The target is an HPr domain-containing protein from Eubacteriales, possibly just one domain of it: MHKLKICFRQPEDITEFVDIVNQFEYDVDLKSGKNIVDAKSLLGVIAISKADGVELVIHSDECQELLDRLQSYARDRKIA

The starting binder was a 112-residue nanobody, numbered sequentially here rather than by an antibody scheme: EVQLVESGGGLVQAGGSLRLSCVASGIIDDSNPMAWYRQPPGNERDWVATIHYGKTLYADSVKGRFTVSRDNAKNTLYLQMNSLEPEDTATYYCWDFGQDIWGQGTLVTVSS

Backbone model:
Amino acid sequence: MHKLKICFRQPEDITEFVDIVNQFEYDVDLKSGKNIVDAKSLLGVIAISKADGVELVIHSDECQELLDRLQSYARDRKIA
Amino acid sequence: EVQLVESGGGLVQAGGSLRLSCVASGIIDDSNPMAWYRQPPGNERDWVATIHYGKTLYADSVKGRFTVSRDNAKNTLYLQMNSLEPEDTATYYCWDFGQDIWGQGTLVTVSS
């Protein structure tokens, strides 16, 4: 299971993100506080997209291709 | 400039109800998702509820108590808030997905 903090700068980012996630078979969720939505659901992602602290949760140990594809949405952490 | 204007906030006792309105300066319709968010004093902005084509989603903290709806003829999004708790105290914001715009917020204060 892998986690990635993300942010969306514009509405087009949301639709592109969902399209990329839908290319992978394993489960992917977005989380903000106690709220969890399916990252493959456009409406779900739109719903929480503007909350603070949005985090992607990938339910696979082998997800490097997806992580690489999503780096442009990653909220860079200053030195983690 | 194009704005969303929230209203209906105020002071209410715990257990009470309020209905918030969000009037859009432009045309809204079912094809465009709209949402309510809230920011409690000194805390981060949280998602509350979203509506698209009559499908509704709610944050766990408000499910069963809040109802989001929209009246396209009036370009207005509503949030009916029942069984209010002090933890619901926040500035409530309306958000339009298609235009990526926000209202300036309406303050709801729930006293015990």

The site was mostly helical, with target residues P11, I14, L43, I46 and A47 forming a hydrophobic surface, and N35, K50 and D52 adding polar groups. The binder's CDR1 and CDR2 lay around target L43, while CDR3 reached P11, I14, I46 and K50. Framework residues Y37, R45 and W47 hydrogen-bonded to the target backbone between A47 and D52.

All the structures and binding effects here were computed, and would need confirming by experiment. Each mutant was compared with the parent, meaning the best design up to that point. Edited positions always belong to the binder.

The first mutant combined F97→I and D100→E in CDR3. F97 had rested on target P11, I14 and I46, and D100 had touched P11 and formed a salt bridge with K50. Predicted affinity decreased sharply, and no reliable pose emerged. Isoleucine lacks the broad face of a ring and glutamate holds its charge farther out, so either could have upset the fit.

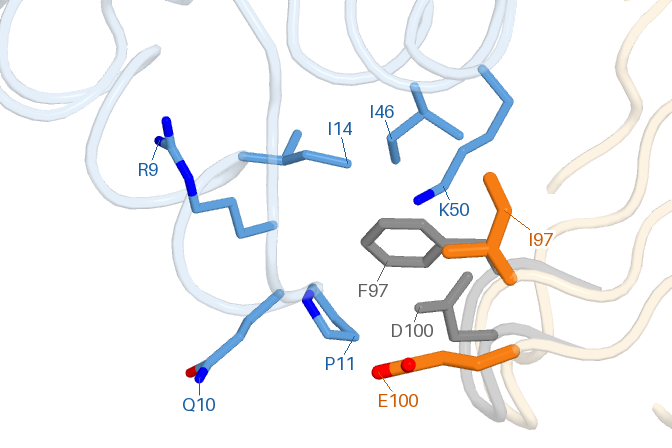
F97→I and D100→E near target P11, I14, I46 and K50, with old side chains in gray, new ones in orange and target residues in blue. Throughout, dashed lines are the polar contacts of just the one model drawn; the text counts only contacts that most of the models share.

Next came L57→I in CDR2, where the leucine lay against target L43, together with F97→P at the P11/I14/I46 patch. This mutant scored far below the parent and could not be placed with confidence. Proline both removes the aromatic ring and constrains the backbone, which made it the likelier cause, although L57→I was not tested alone.

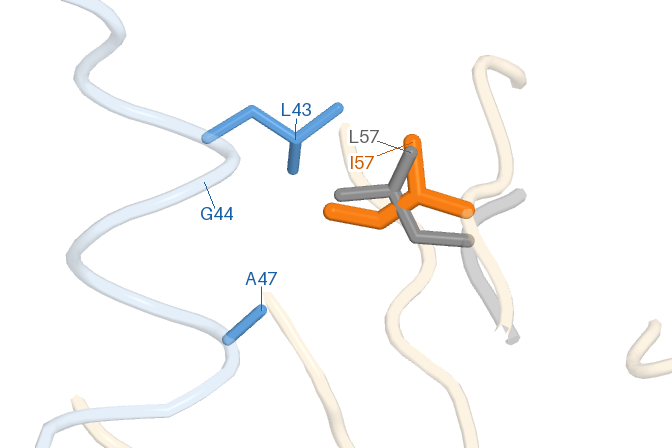
L57→I beside target L43, G44 and A47.

F97→L and D100→Y returned to the ring on that patch and the aspartate paired with target K50. The mutant came out behind in the prediction. Its pose was uncertain, but leucine may have covered the patch less well, and tyrosine could not supply a negative charge.

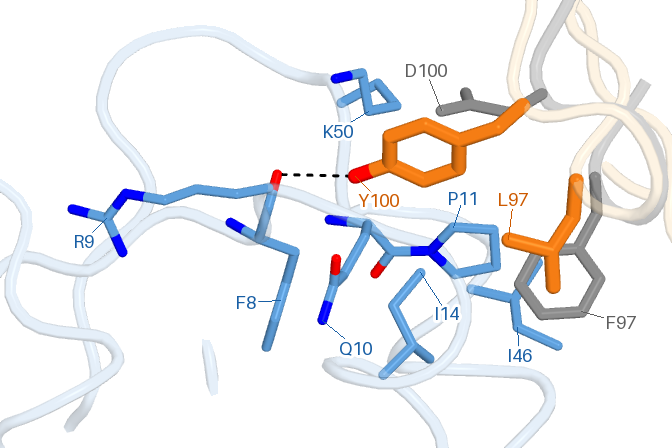
D100→Y and F97→L among target R9, P11, I14, I46 and K50.

In CDR2, T56→K changed a residue with no consistent target contact, and A59→S changed one that only grazed target N35. Predicted affinity increased, and this mutant became the parent. The new S59 hydroxyl hydrogen-bonded to N35, while K56 made no lasting contact. That bond was a plausible contributor, though the edits were not separated.

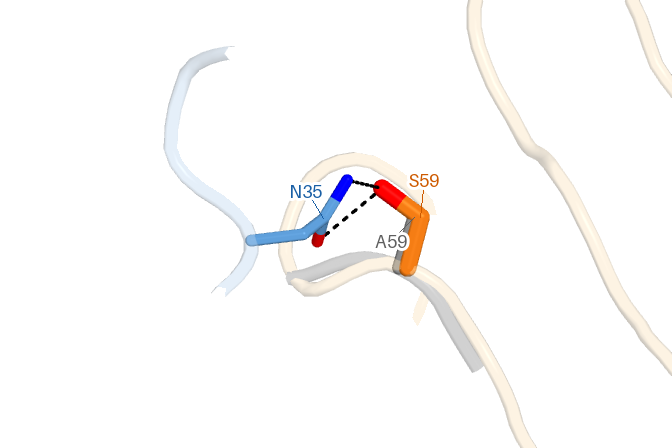
A59→S next to target N35.

The following mutant carried F97→Y, on the ring covering target P11, I14 and I46, and Q99→R, at a position without regular contact. It was superior by the score, so both edits were carried forward. Y97 kept the packing and added a hydrogen bond to the backbone of P11, whereas R99 stayed uninvolved. Tyrosine can suit a hydrophobic patch with an exposed backbone group at its rim, but an indirect effect of R99 remained possible.

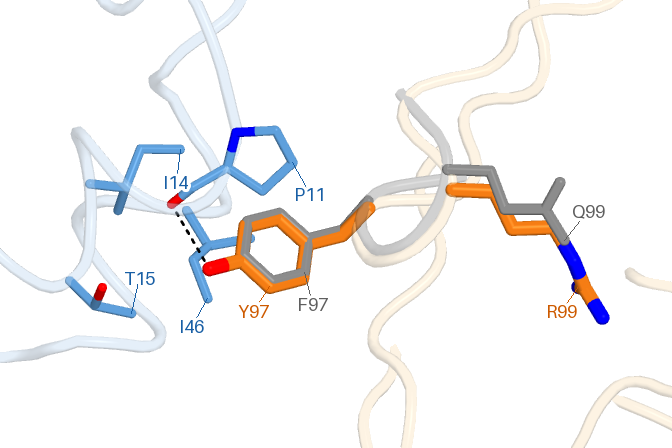
F97→Y and Q99→R, shown with target P11, I14, T15 and I46.

K55→I replaced a lysine that in this parent leaned on target L43, and G98→M replaced a glycine that brushed P11. Predicted affinity was essentially unchanged, and the parent was kept. I55 still packed against L43, and M98 hardly reached P11. The lysine's hydrocarbon stem may already have done what isoleucine could do there.

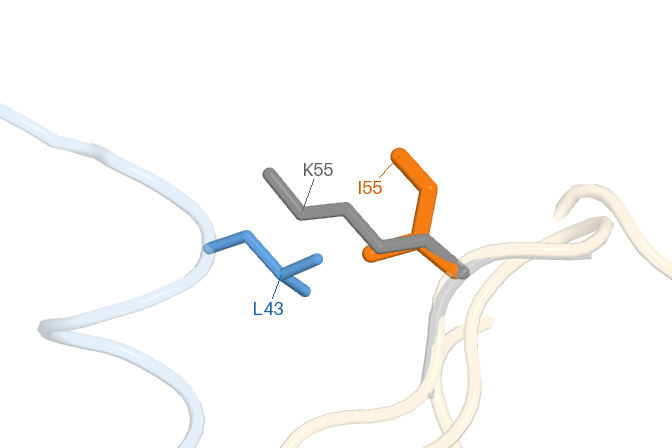
K55→I alongside target L43.

K55→I and G98→M, beside target L43 and P11, then reappeared with G54→T and S59→G. G54 had no settled contact, and S59 held the hydrogen bond to target N35. The mutant came out ahead in the prediction and became the parent, with all four edits.

The contacts did not explain the gain. T54 found no stable partner, I55 and M98 behaved as before, and G59 gave up the bond to N35. Binder Y37 also lost its bond to the S49 backbone, and W47 its packing on I48. Comparison with the previous mutant pointed to T54, G59 or both, perhaps acting through the shape of CDR2. Evidently the serine's hydrogen bond was dispensable.

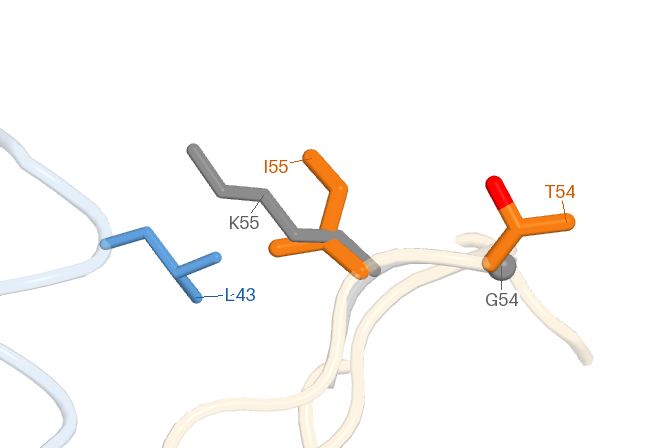
K55→I and G54→T, with target L43.

Another mutant joined D29→T, P33→I, G59→A and Y97→F. D29 had no persistent contact, P33 sat on target L43 and I46, G59 skimmed N35, and Y97 was bonded to the P11 backbone. It scored below the parent. F97 kept the packing without the bond, I33 and A59 touched what their predecessors had, and the Y37–S49 and W47–I48 contacts returned. Losing the hydroxyl or the proline's rigidity in CDR1 could have mattered, but no single edit could be blamed.

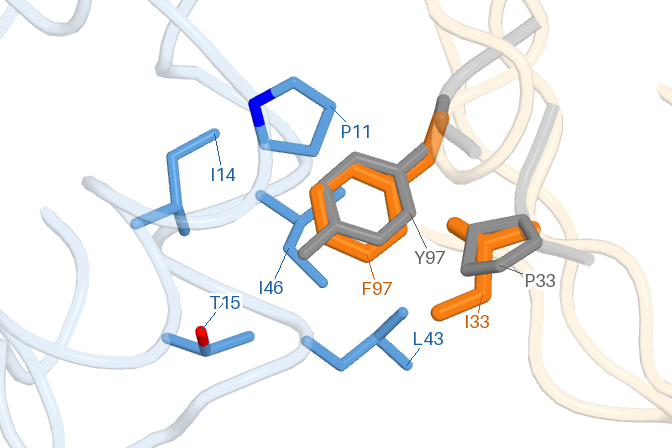
Y97→F and P33→I against target P11, I14, L43 and I46.

W95→Y and Y97→K altered both CDR3 rings that met target I46; W95 also lay against K50, and Y97 against P11 and I14. The decrease in predicted affinity was large, with no dependable pose. A smaller ring at 95 and a charge aimed at a hydrophobic patch probably left this surface poorly matched.

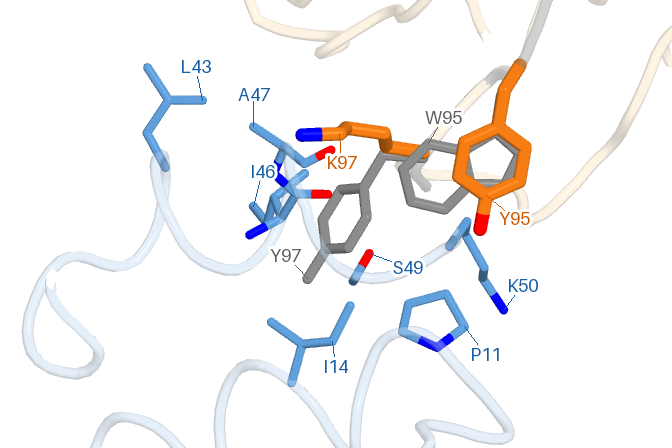
Y97→K and W95→Y overlaid on the parent's pose, near target P11, I14, I46 and K50.

G59→Y put a large side chain where glycine had just reached target N35, and Y97→D changed the ring over P11, I14 and I46. The result was far inferior by the score, and its binding mode was unresolved. Burying a carboxylate against nonpolar residues is costly, and the tyrosine may also have been crowded at 59.

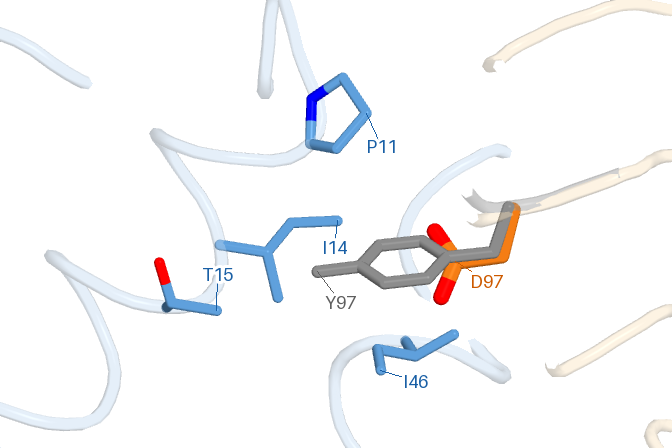
Y97→D laid onto the parent's pose, with target P11, I14, T15 and I46.

T50→Q was paired with W95→Y. Binder T50 had packed against target A47, and W95 against I46 and K50. The mutant fell well behind in the prediction and gave no trustworthy pose. Y97 was intact this time, suggesting that the small residue at 50, the tryptophan at 95, or both were important in their own right.

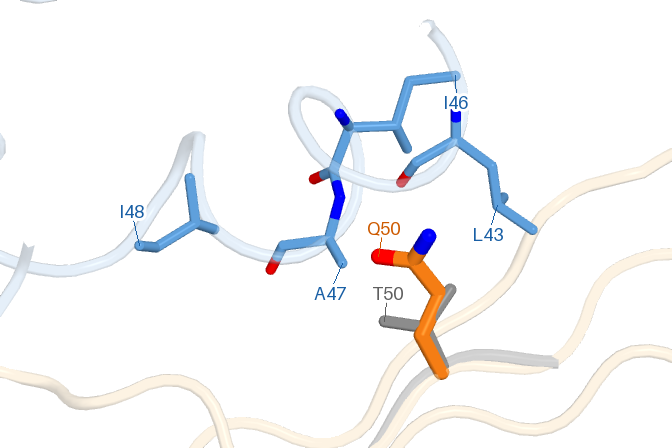
T50→Q placed on the parent's pose, facing target L43, I46, A47 and I48.

With W95→Q and Y97→I, neither position kept the ring that had covered target I46 and its neighbors. Predicted affinity decreased steeply, and the model settled on no convincing arrangement. Isoleucine preserved the hydrophobic character at 97, so ring size and shape may have counted too, although Q95 confounded that reading.

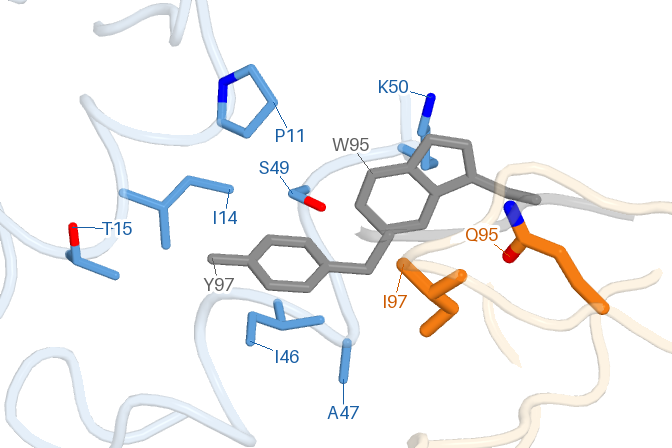
Y97→I and W95→Q around target P11, I14, I46 and K50.

L57→Y and D100→Y introduced tyrosines in place of the leucine on target L43 and the aspartate that touched P11 and paired with K50. This mutant was inferior by the score. Y57 still met L43, while Y100 spread over R9, Q10, P11 and K50 and hydrogen-bonded to the F8 backbone. Binder R45 also gained a salt bridge to D52. However, the salt bridge to K50 was gone and W95 no longer packed on I46, so the extra bulk may have gained peripheral contacts at the expense of central ones.

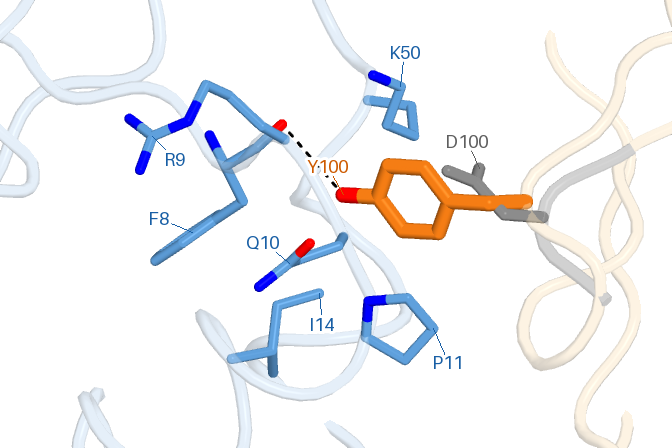
D100→Y beside target F8, R9, Q10, P11 and K50.

P33→M, L57→V, W95→Y and Y97→Q together changed much of the packing on target L43 and I46, along with the contacts that 95 made to K50 and 97 made to P11 and I14. The mutant scored far below the parent. M33 retained L43 and I46, but V57 only skimmed L43 and A47, Y95 kept just K50, and Q97 just I46. Binder H52 lost L43, and D100 lost P11. New bonds from W47 to target N35 and from D60 to the I36 backbone apparently could not make up for the thinner hydrophobic coverage.

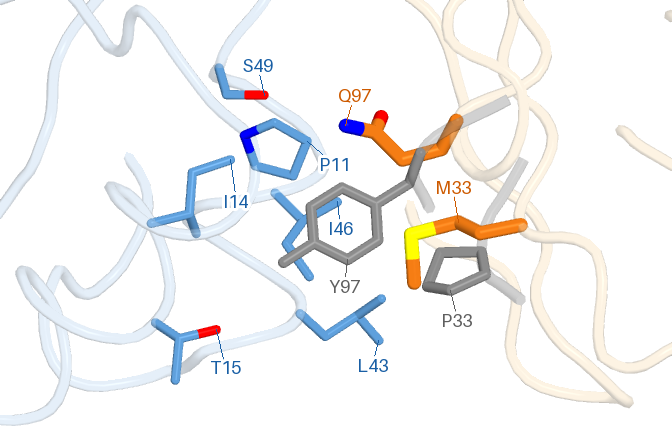
Y97→Q and P33→M, shown with target P11, I14, L43 and I46.

The set P33→M, I55→T, G59→T and Y97→S affected the residues on target L43 and I46, the glycine near N35, and the ring on the P11 patch. It came out far behind in the prediction, without a credible pose. Serine retains a hydroxyl but has none of tyrosine's reach or packing surface, which was one likely problem among several.

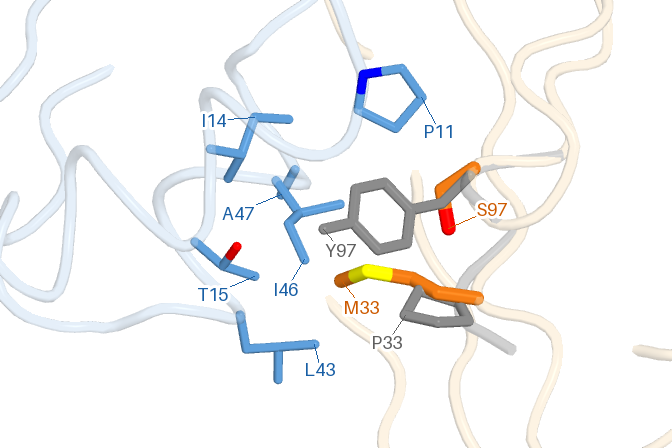
Y97→S and P33→M near target P11, I14, L43 and I46.

P33→K, I55→R and L57→R changed three residues that enclosed target L43, and D100→E lengthened the partner of K50. Predicted affinity decreased greatly, and the pose was undetermined. The parent of an earlier stage had tolerated lysine at 55, so the trouble more likely came from clustering positive charges around a leucine, with E100 possibly adding to it.

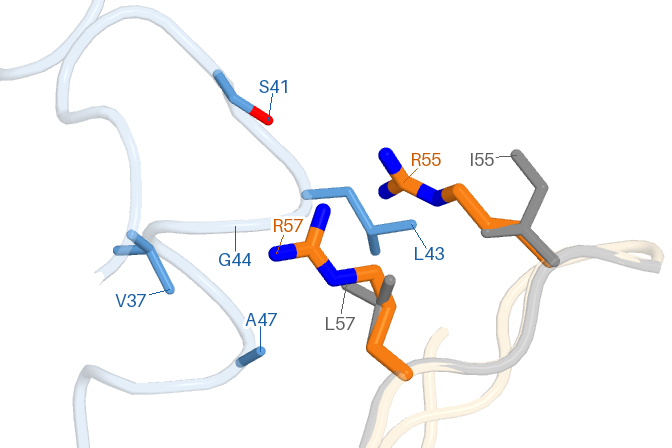
L57→R and I55→R superposed on the parent's pose, by target S41, L43, G44 and A47.

P33→A, T50→L, I55→V and G59→A were all nonpolar replacements, for residues touching target L43 and I46, A47, L43, and N35 respectively. The mutant was much inferior by the score. A33 lost L43 and scarcely met I46, L50 reached both I46 and A47, and V55 and A59 kept the old contacts. Binder W47 traded its packing on N35 and its bond to A47 for a backbone bond to N35, and D60 lost its own bond to N35. The larger L50 may have displaced the neighboring framework while A33 left a gap.

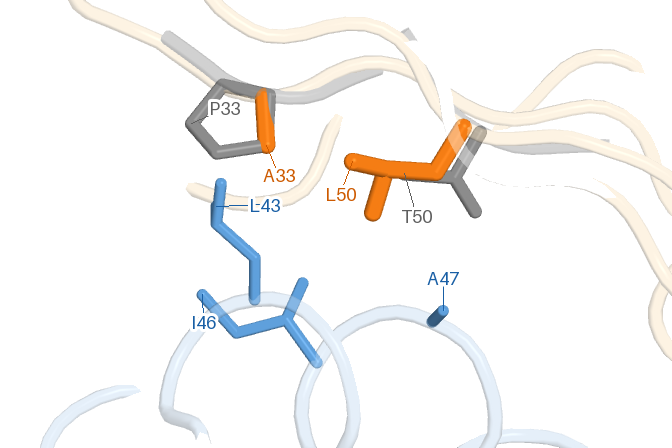
T50→L and P33→A against target L43, I46 and A47.

Y97→F and D100→N removed the hydroxyl bonded to the target P11 backbone and the charge paired with K50. The mutant scored about level with the parent, which stayed in place. F97 preserved the packing on P11, I14 and I46, and N100 touched P11 and hydrogen-bonded to the R9 backbone. Either that new bond compensated, or the two lost interactions were worth little beside the ring's packing.

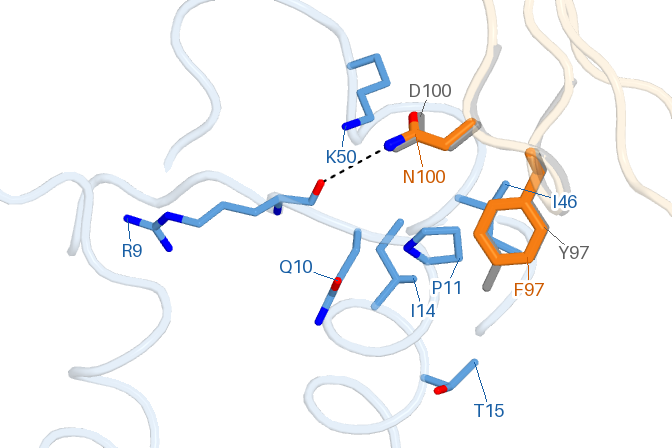
Y97→F and D100→N among target R9, P11, I14, I46 and K50.

P33→W enlarged the residue on target L43 and I46, while I55→V trimmed another that lay on L43. Predicted affinity decreased by a wide margin. W33 kept both contacts and extended to L42, and V55 stayed on L43, but binder H52 lost its contact with L43. The indole probably disturbed a snug arrangement, though a contribution from V55 could not be excluded.

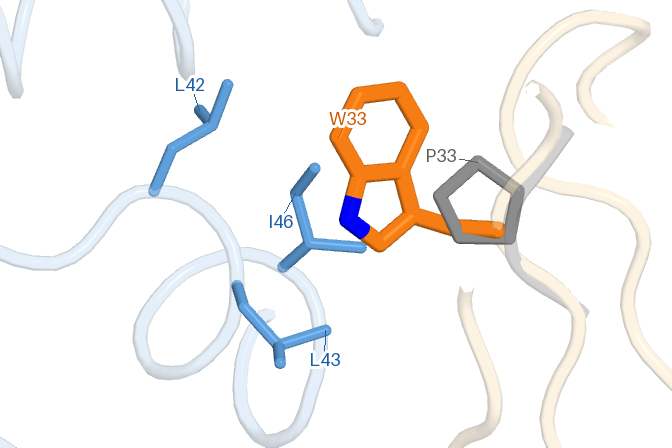
P33→W next to target L42, L43 and I46.

The best design overall carried G54→T, K55→I, T56→K, A59→G, F97→Y, G98→M and Q99→R. It scored far above the starting nanobody and had a confidently predicted interface: EVQLVESGGGLVQAGGSLRLSCVASGIIDDSNPMAWYRQPPGNERDWVATIHYTIKLYGDSVKGRFTVSRDNAKNTLYLQMNSLEPEDTATYYCWDYMRDIWGQGTLVTVSS

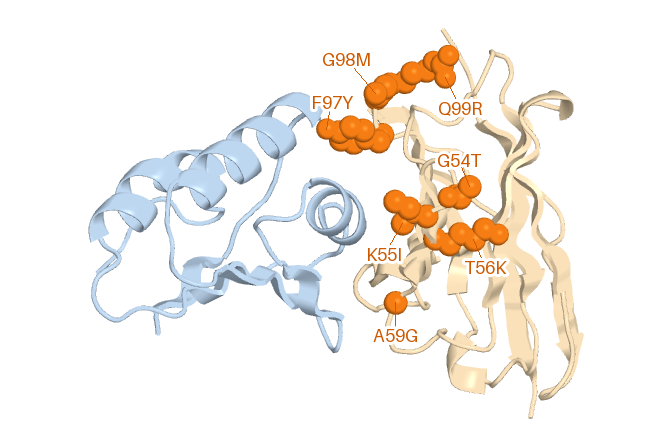
The whole final complex, with the target in pale blue, the binder in pale orange and the side chains changed from the start as orange spheres.

For this target, the predictions favor an aromatic ring at binder position 97 over P11, I14 and I46. Tyrosine adds a backbone hydrogen bond, and phenylalanine was also workable. They favor tryptophan at 95 against I46 and K50, a compact set of P33, H52, I55 and L57 around L43, and a small T50 facing A47. Position 100 did best with a short polar side chain, either aspartate for K50 or asparagine for the R9 backbone, and position 59 with glycine or serine. Framework Y37, R45, W47, D60 and W102 were never edited, but supplied much of the modelled contact with N35 and the A47–D52 stretch, so they seem worth keeping.

The predictions argue against non-aromatic residues at 97, smaller ones at 95, clustered charge around L43, and added bulk at 33 or 50. Since edits always came in groups, these preferences are inferences, but preserving the fit over the hydrophobic surface was a better guide to predicted affinity than adding contacts at its edge.